Target, succinate dehydrogenase from Rhodobacterales (possibly a single domain): MIRGSLFVVTFFVCACEDTTTVANSLANRSATAAVSEVLVLYVPEVSKPAVTNTADCIVKNSDLWELRRFAGDAVTGIDQATVALTTTVMERTETQTCINTTAESISAG

Starting binder, a 76-residue minibinder: MKKLTIEEFGKLVVDFLFEQEVEAVKEALKESGMTKEEAYELLDKFVEKLRSKGLSPEDLKALKEIFAEIIEEAFQ

Folding the sequences together gives this model.
Amino acid sequence: MIRGSLFVVTFFVCACEDTTTVANSLANRSATAAVSEVLVLYVPEVSKPAVTNTADCIVKNSDLWELRRFAGDAVTGIDQATVALTTTVMERTETQTCINTTAESISAG
Amino acid sequence: MKKLTIEEFGKLVVDFLFEQEVEAVKEALKESGMTKEEAYELLDKFVEKLRSKGLSPEDLKALKEIFAEIIEEAFQ
Repeated sequence: MIRGSLFVVTFFVCACEDTTTVANSLANRSATAAVSEVLVLYVPEVSKPAVTNTADCIVKNSDLWELRRFAGDAVTGIDQATVALTTTVMERTETQTCINTTAESISAG
Repeated sequence: MKKLTIEEFGKLVVDFLFEQEVEAVKEALKESGMTKEEAYELLDKFVEKLRSKGLSPEDLKALKEIFAEIIEEAFQ
């Protein structure tokens, strides 16, 4: 049955979109890994159960430059700049709102 | 010729994740002087590094598949 569902979208965009989706997911997960490591090692104020949620909120509220730095630090290793960047993004109002909103959901259990 | 370190390869991976510039990665691999086998070894080492950082087996498999294709194209 190729009659109505033929070729309308046969140009290369579909192949790029699959790679883009995977690439974006990997970028975010790599950044989250770096941020999580910073929180565990250098931000003791964040309890161990809250690390994943806090890291997710930090990554969600990072701009592209910051995400790129975090993802690169997951590869090359965490340094003083990683810690400073994590702290900077964490202190943003939108990040704190994310942390507090999600923490309320988690602690309801 | 100088071979990429795992840190330099990791930066290529990160840049690809954000820019998806396949040709840039292929050119970096070609200019590195590495063989195809060395590029695969470097990819495996990088994947193991990310596994220790907690990336899922599914994420690691996806990364290996994308970069295996890029390596094959670079060394044709």

The site is largely helical, running along the target's T19 to E37 and L64 to I78, where small and nonpolar side chains mix with the charged R29, E37 and R68. Every structure and binding verdict here comes from computation, not experiment. Swaps are always in the binder, and each variant is compared with the working design, the best so far.

Do Q20H, F46V and L50F push predicted affinity up or down? Q20 hydrogen-bonds to target T20 and touches A23, F46 rests on target V75, and L50 has no lasting contact.

Up, and this becomes the working design. H20 stays against target T20 and hydrogen-bonds to N24. V46 loses contact, while F50 reaches target S30, A74 and V75. The new hydrogen bond may help, but no swap is tested alone.

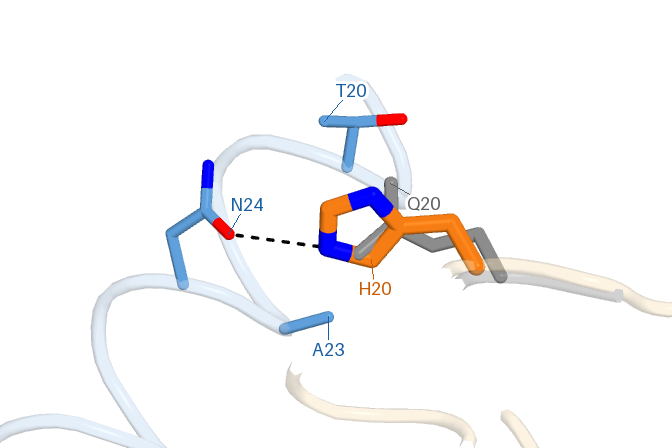
Q20H beside target T20, A23 and N24, with the old side chain gray, the new one orange and target residues blue. In every panel, a dashed line is a polar contact in that particular model; some don't hold up in repeat predictions, and the text doesn't count them.

Are H20S and L55F expected to enhance affinity, reduce it or leave it alone? H20 bonds to target N24, and L55 grazes target R29, S30 and A33.

They reduce it sharply. F55 settles against target L26, R29 and S30, but serine seems too short to reach N24.

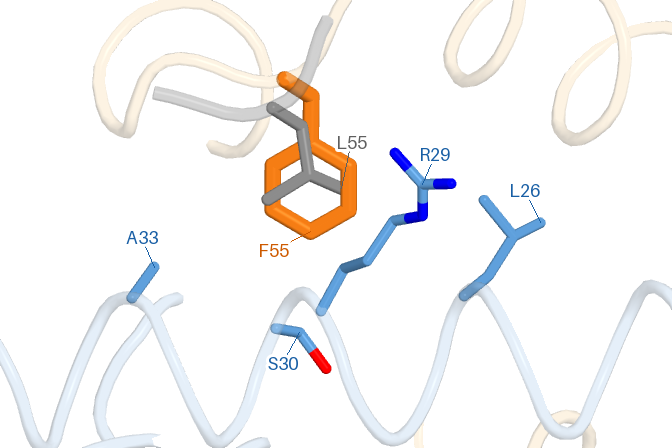
L55F with target L26, R29, S30 and A33.

Do A62G and I66V help or harm predicted binding? A62 brushes target V22 and L26, and I66 lies against target T19 and V22.

They harm it. V66 keeps the same partners and G62 only skims V22. Smaller side chains probably bury less surface, and glycine may loosen the fourth helix.

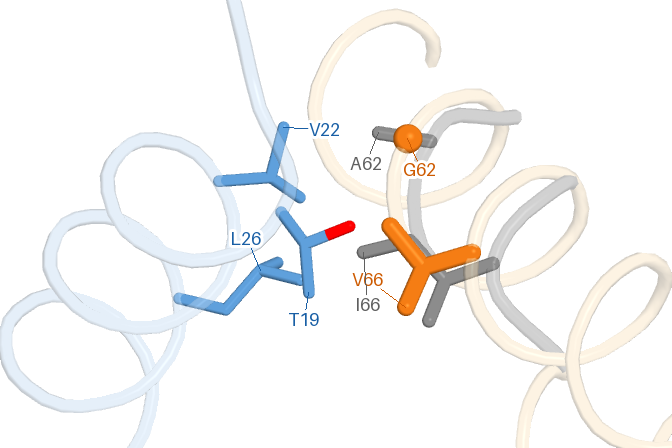
I66V and A62G with target T19, V22 and L26.

Would I6V with H20G make a stronger or weaker predicted binder? I6 just reaches target V75, while H20 meets target T20 and N24.

Weaker. Neither new residue holds a contact, and binder F16 leaves target T19. Glycine has no side chain to bond with N24, a plausible cost.

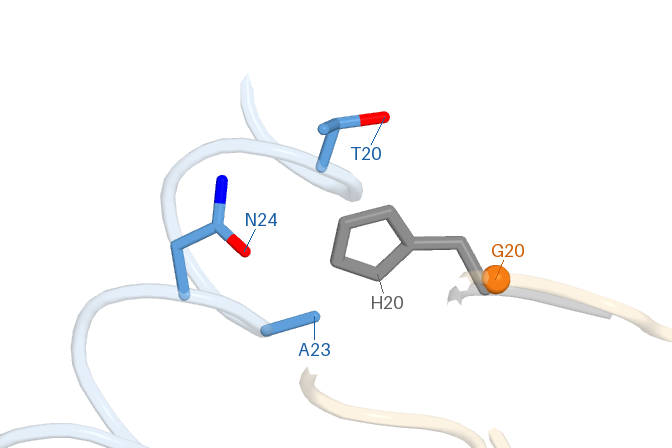
H20G with target T20, A23 and N24.

Could D15W and F18N boost predicted binding? D15 forms a salt bridge with target R68, and F18 nestles among target A27, L64, L67, R68 and A71.

No, it falls steeply, and the binder cannot be placed reliably. Removing both a charge pair and a well-enclosed ring likely undermines the first helix's grip.

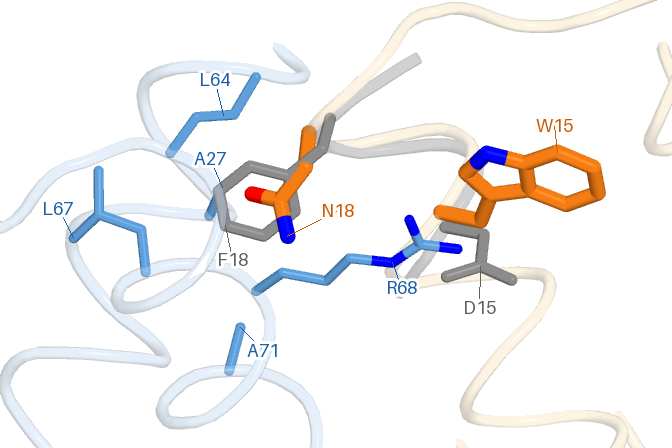
F18N and D15W with target A27, L64, L67, R68 and A71.

Which way do F16I and K49Y move computed affinity? F16 leans on target T19, and K49 lightly touches target A74 and V75.

Far down, with no dependable binding arrangement. These modest contacts don't explain so large a drop.

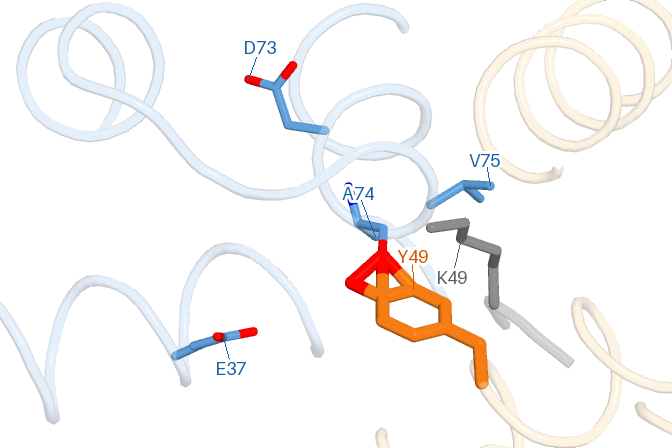
K49Y with target E37, D73, A74 and V75.

How would you categorise the predicted effect of K30A, L55P and I66T? K30 has no regular target partner, L55 skims target R29, S30 and A33, and I66 covers target T19 and V22.

Strongly affinity-reducing. P55 meets target L26 and S30, but A30 and T66 hold no contact, and H20 loses its hydrogen bond. Threonine may be too polar for its patch, and proline may reshape the loop.

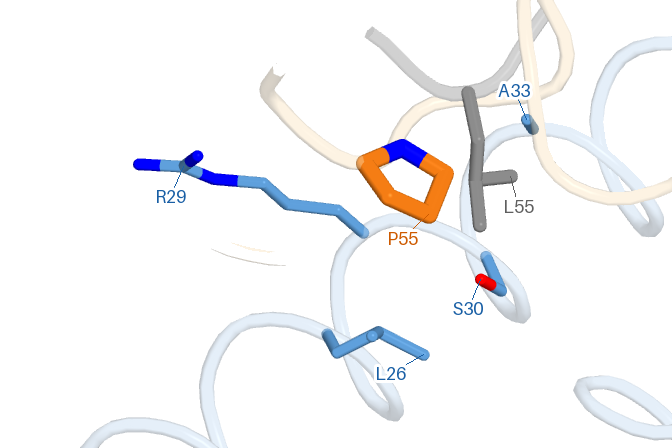
L55P with target L26, R29, S30 and A33.

Is modelled binding helped or harmed by K11L and F50L? K11 makes no stable contact, and F50 sits against target S30, A74 and V75.

Helped, and both swaps enter the working design. L11 reaches target T76, L50 keeps A74 and V75, and binder V46 now meets V75 too. Leucines may fit this stretch more snugly, though their shares can't be separated.

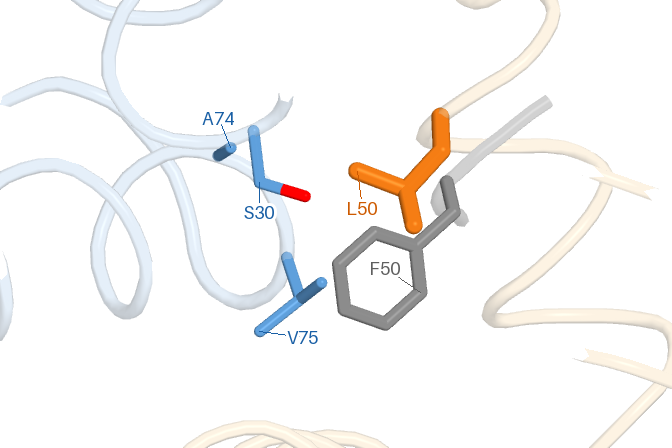
F50L with target S30, A74 and V75.

With L17K, E19Y and K53A, is the predicted binder stronger or weaker? L17 covers target A23, L26 and A27, while E19 and K53 form salt bridges with target R68 and E37, respectively.

Much weaker, and its position becomes uncertain. Putting a charge on a nonpolar patch is a likely problem, though the salt bridge partners go too.

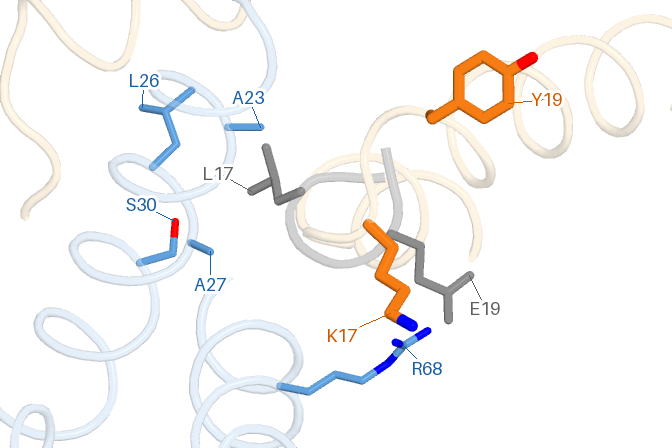
L17K and E19Y, laid onto the earlier design's pose, with target A23, L26, A27, S30 and R68.

Might H20N and K53F raise predicted affinity? H20 bonds to target N24, and K53 pairs with target E37 and touches A74.

No, they lower it. N20 bonds to target T20 instead, and F53 spreads over target A33, A34, E37, A74 and I78 as binder L50 leaves A74. Broader contact apparently fails to repay what is lost.

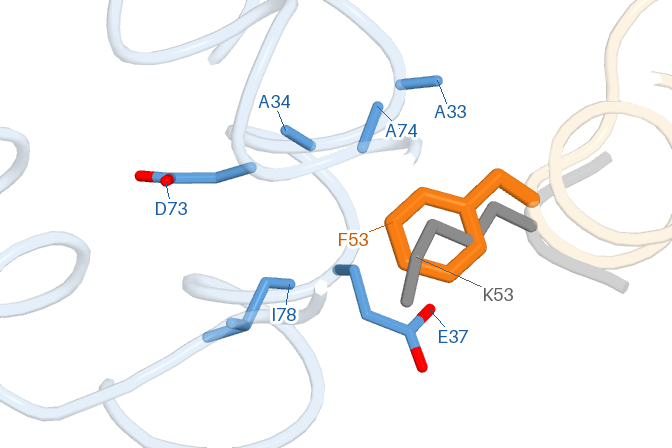
K53F with target A33, A34, E37, D73, A74 and I78.

Do L50W, K53F and A62L send modelled affinity up or down? L50 rests on target A74 and V75, K53 pairs with target E37, and A62 grazes target V22 and L26.

Down, a long way. W50 adds target S30, F53 touches target A33, E37, A74 and I78, and L62 meets target V22. So much bulk may keep the helices from seating well.

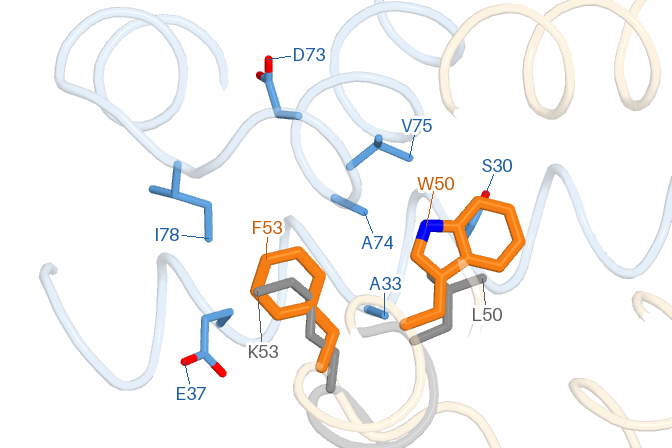
K53F and L50W with target S30, A33, E37, D73, A74, V75 and I78.

Are L55Q and L63R predicted to be affinity-enhancing, reducing or neutral? L55 brushes target R29, S30 and A33, and L63 lies on target L26.

Severely reducing, with no trustworthy placement. Arginine likely suits the greasy L26 poorly, and losing both leucines could also unsettle the binder's fold.

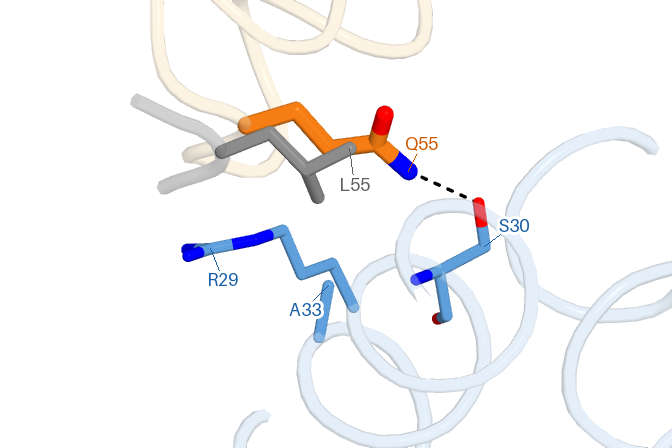
L55Q with target R29, S30 and A33.

Plainly, do L17Y and F18Q help or harm computed binding? L17 touches target A23, L26 and A27, and F18 touches target A27, L67, R68 and A71.

They harm it greatly. Y17 keeps A23 and A27 but misses L26, Q18 holds nothing, and H20's hydrogen bond goes. As with asparagine earlier, an amide seems a poor substitute for the ring at 18.

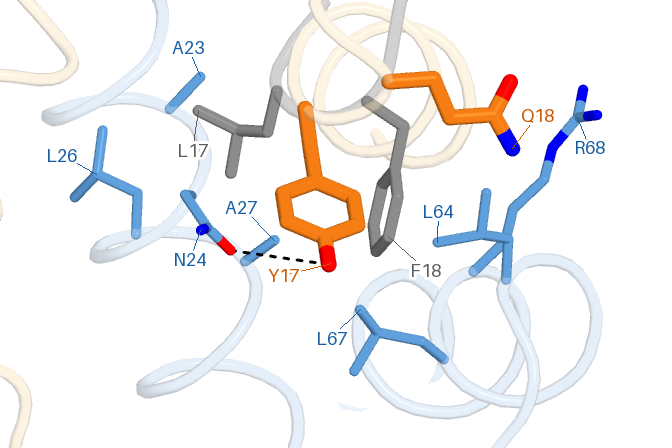
L17Y and F18Q with target A23, N24, L26, A27, L64, L67 and R68.

Would L55F with A62M be modelled as stronger or weaker? L55 only skims target R29, S30 and A33, as A62 does target V22 and L26.

Far weaker. F55 presses on target L26, R29, S30 and A33, and M62 on V22, but binder V46 leaves target V75 and L50 leaves A74. Added bulk may lever the third helix away.

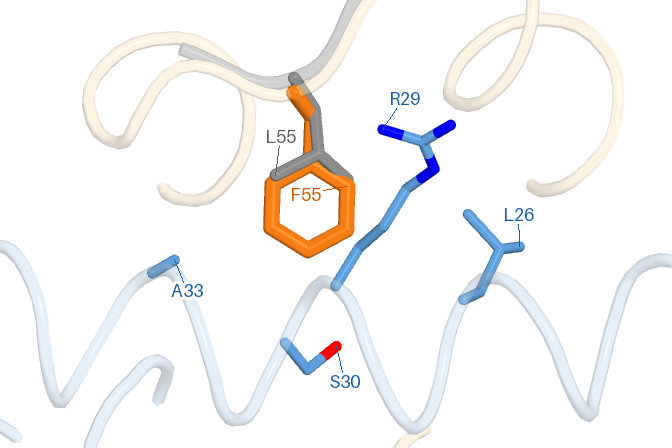
L55F with target L26, R29, S30 and A33, the old binder laid onto the new pose.

Could V46F and L50F boost expected binding? Both old residues touch target V75, and L50 also touches A74.

No, they reduce it. The rings keep those partners and F50 adds target S30, while binder V14 loses target G72. Crowding around V75 is one possible cause.

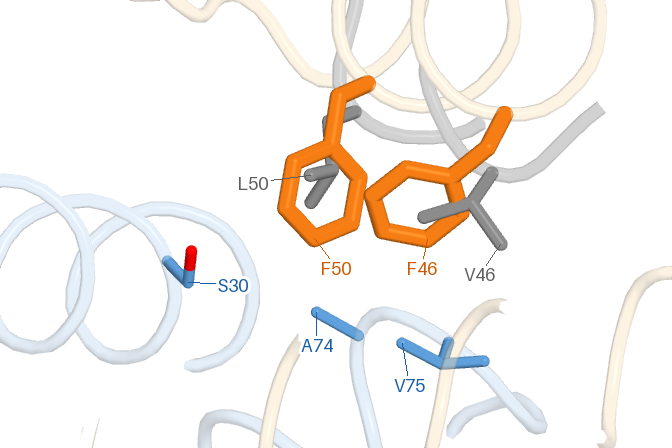
L50F and V46F with target S30, A74 and V75.

Does predicted affinity rise or fall with E19D and K49R? E19 lies along target R68 in a salt bridge, and K49 rests on target V75.

It rises, and both join the working design. D19 keeps the salt bridge with a shorter side chain, and R49 hydrogen-bonds to V75's backbone. Arginine's long, donor-rich side chain suits that role, but either swap could be responsible.

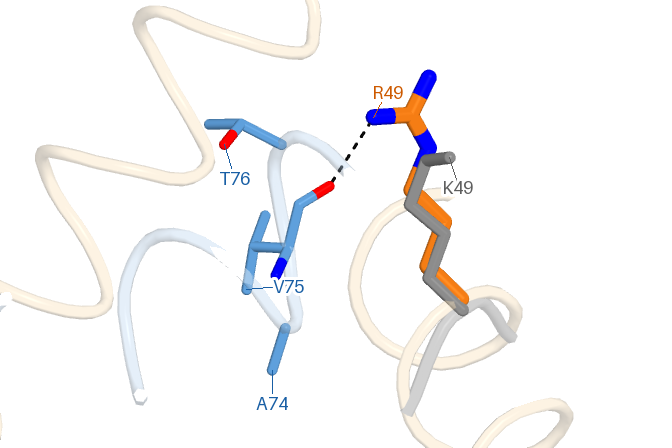
K49R with target A74, V75 and T76.

How should the computed effect of L50F and L63I be classed? L50 meets target V75, and L63 meets target L26.

Affinity-reducing. F50 adds target S30 and I63 keeps L26, but binder V46 and I66 lose target V75 and V22, respectively. The altered shapes may displace their neighbours.

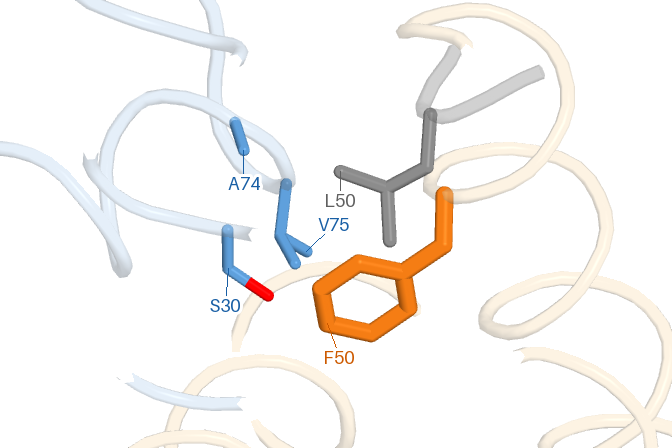
L50F with target S30, A74 and V75.

Do E7D and K53A help or harm expected binding? E7 touches target T76, and K53 pairs with target E37 and touches A74.

Neither, really, so the working design stands. D7 keeps T76, while A53 merely brushes target A33 and A74. The E37 salt bridge appears dispensable, suggesting that the earlier K53F losses came from bulk or the accompanying swaps.

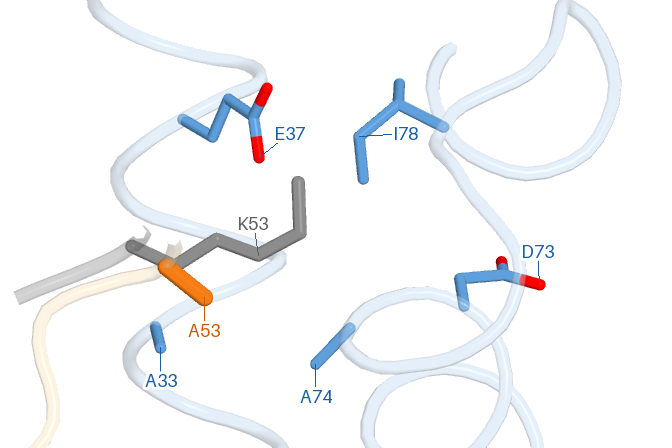
K53A with target A33, E37, D73, A74 and I78.

Would T35S and L50F give a stronger or weaker predicted binder? T35 has no lasting target contact, and L50 rests on target V75.

Weaker. S35 also touches nothing. F50 reaches target S30, A74 and V75, but binder E7, V46 and D59 stop packing against target T76, V75 and R29, respectively. The ring is the likelier cause. Its early success alongside Q20H and F46V may have been owed to those swaps.

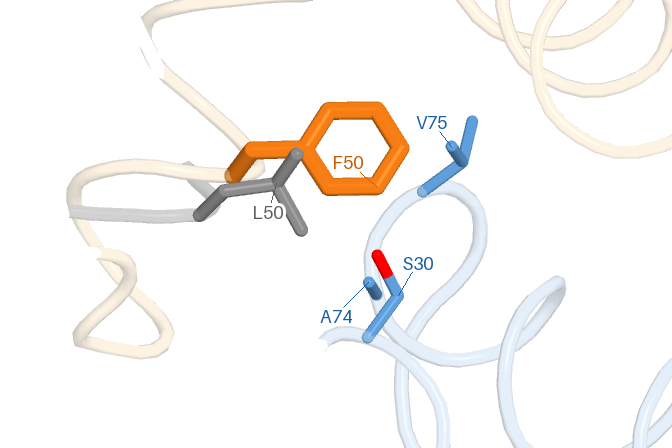
L50F with target S30, A74 and V75.

The best design overall carries K11L, E19D, Q20H, F46V and K49R. It is predicted to bind far better than the start, with a confidently modelled interface.

Final binder: MKKLTIEEFGLLVVDFLFDHEVEAVKEALKESGMTKEEAYELLDKVVERLRSKGLSPEDLKALKEIFAEIIEEAFQ

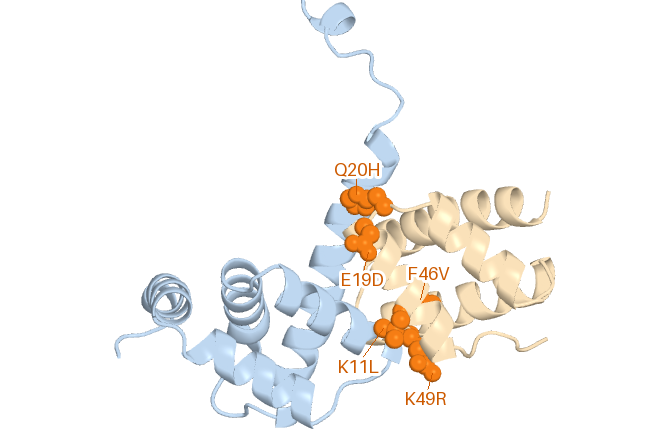
The whole final complex, with the target pale blue, the binder pale orange and side chains that differ from the start as orange spheres.

What does this target want? The predictions favor a nonpolar face on the binder's first helix: L17 over target A23, L26 and A27, F18 among target A27, L64, L67, R68 and A71, and L11 and V14 near target G72. Medium aliphatic side chains complete the surface, with V46 and L50 on target V75, L63 on target L26, and I66 on target T19 and V22. Around these, the favored design places acids at 15 and 19 for target R68, D59 for target R29, histidine at 20 for target N24, and arginine at 49 for the target's V75 backbone.

Since swaps always came in groups, the cautions are inferences. The predictions disfavor polar replacements at 17, 18, 63 and 66, rings at 50 and 53, and replacing H20, L55 or A62. Extra contact from a larger side chain repeatedly accompanies weaker predicted binding, so fit appears to matter more than size.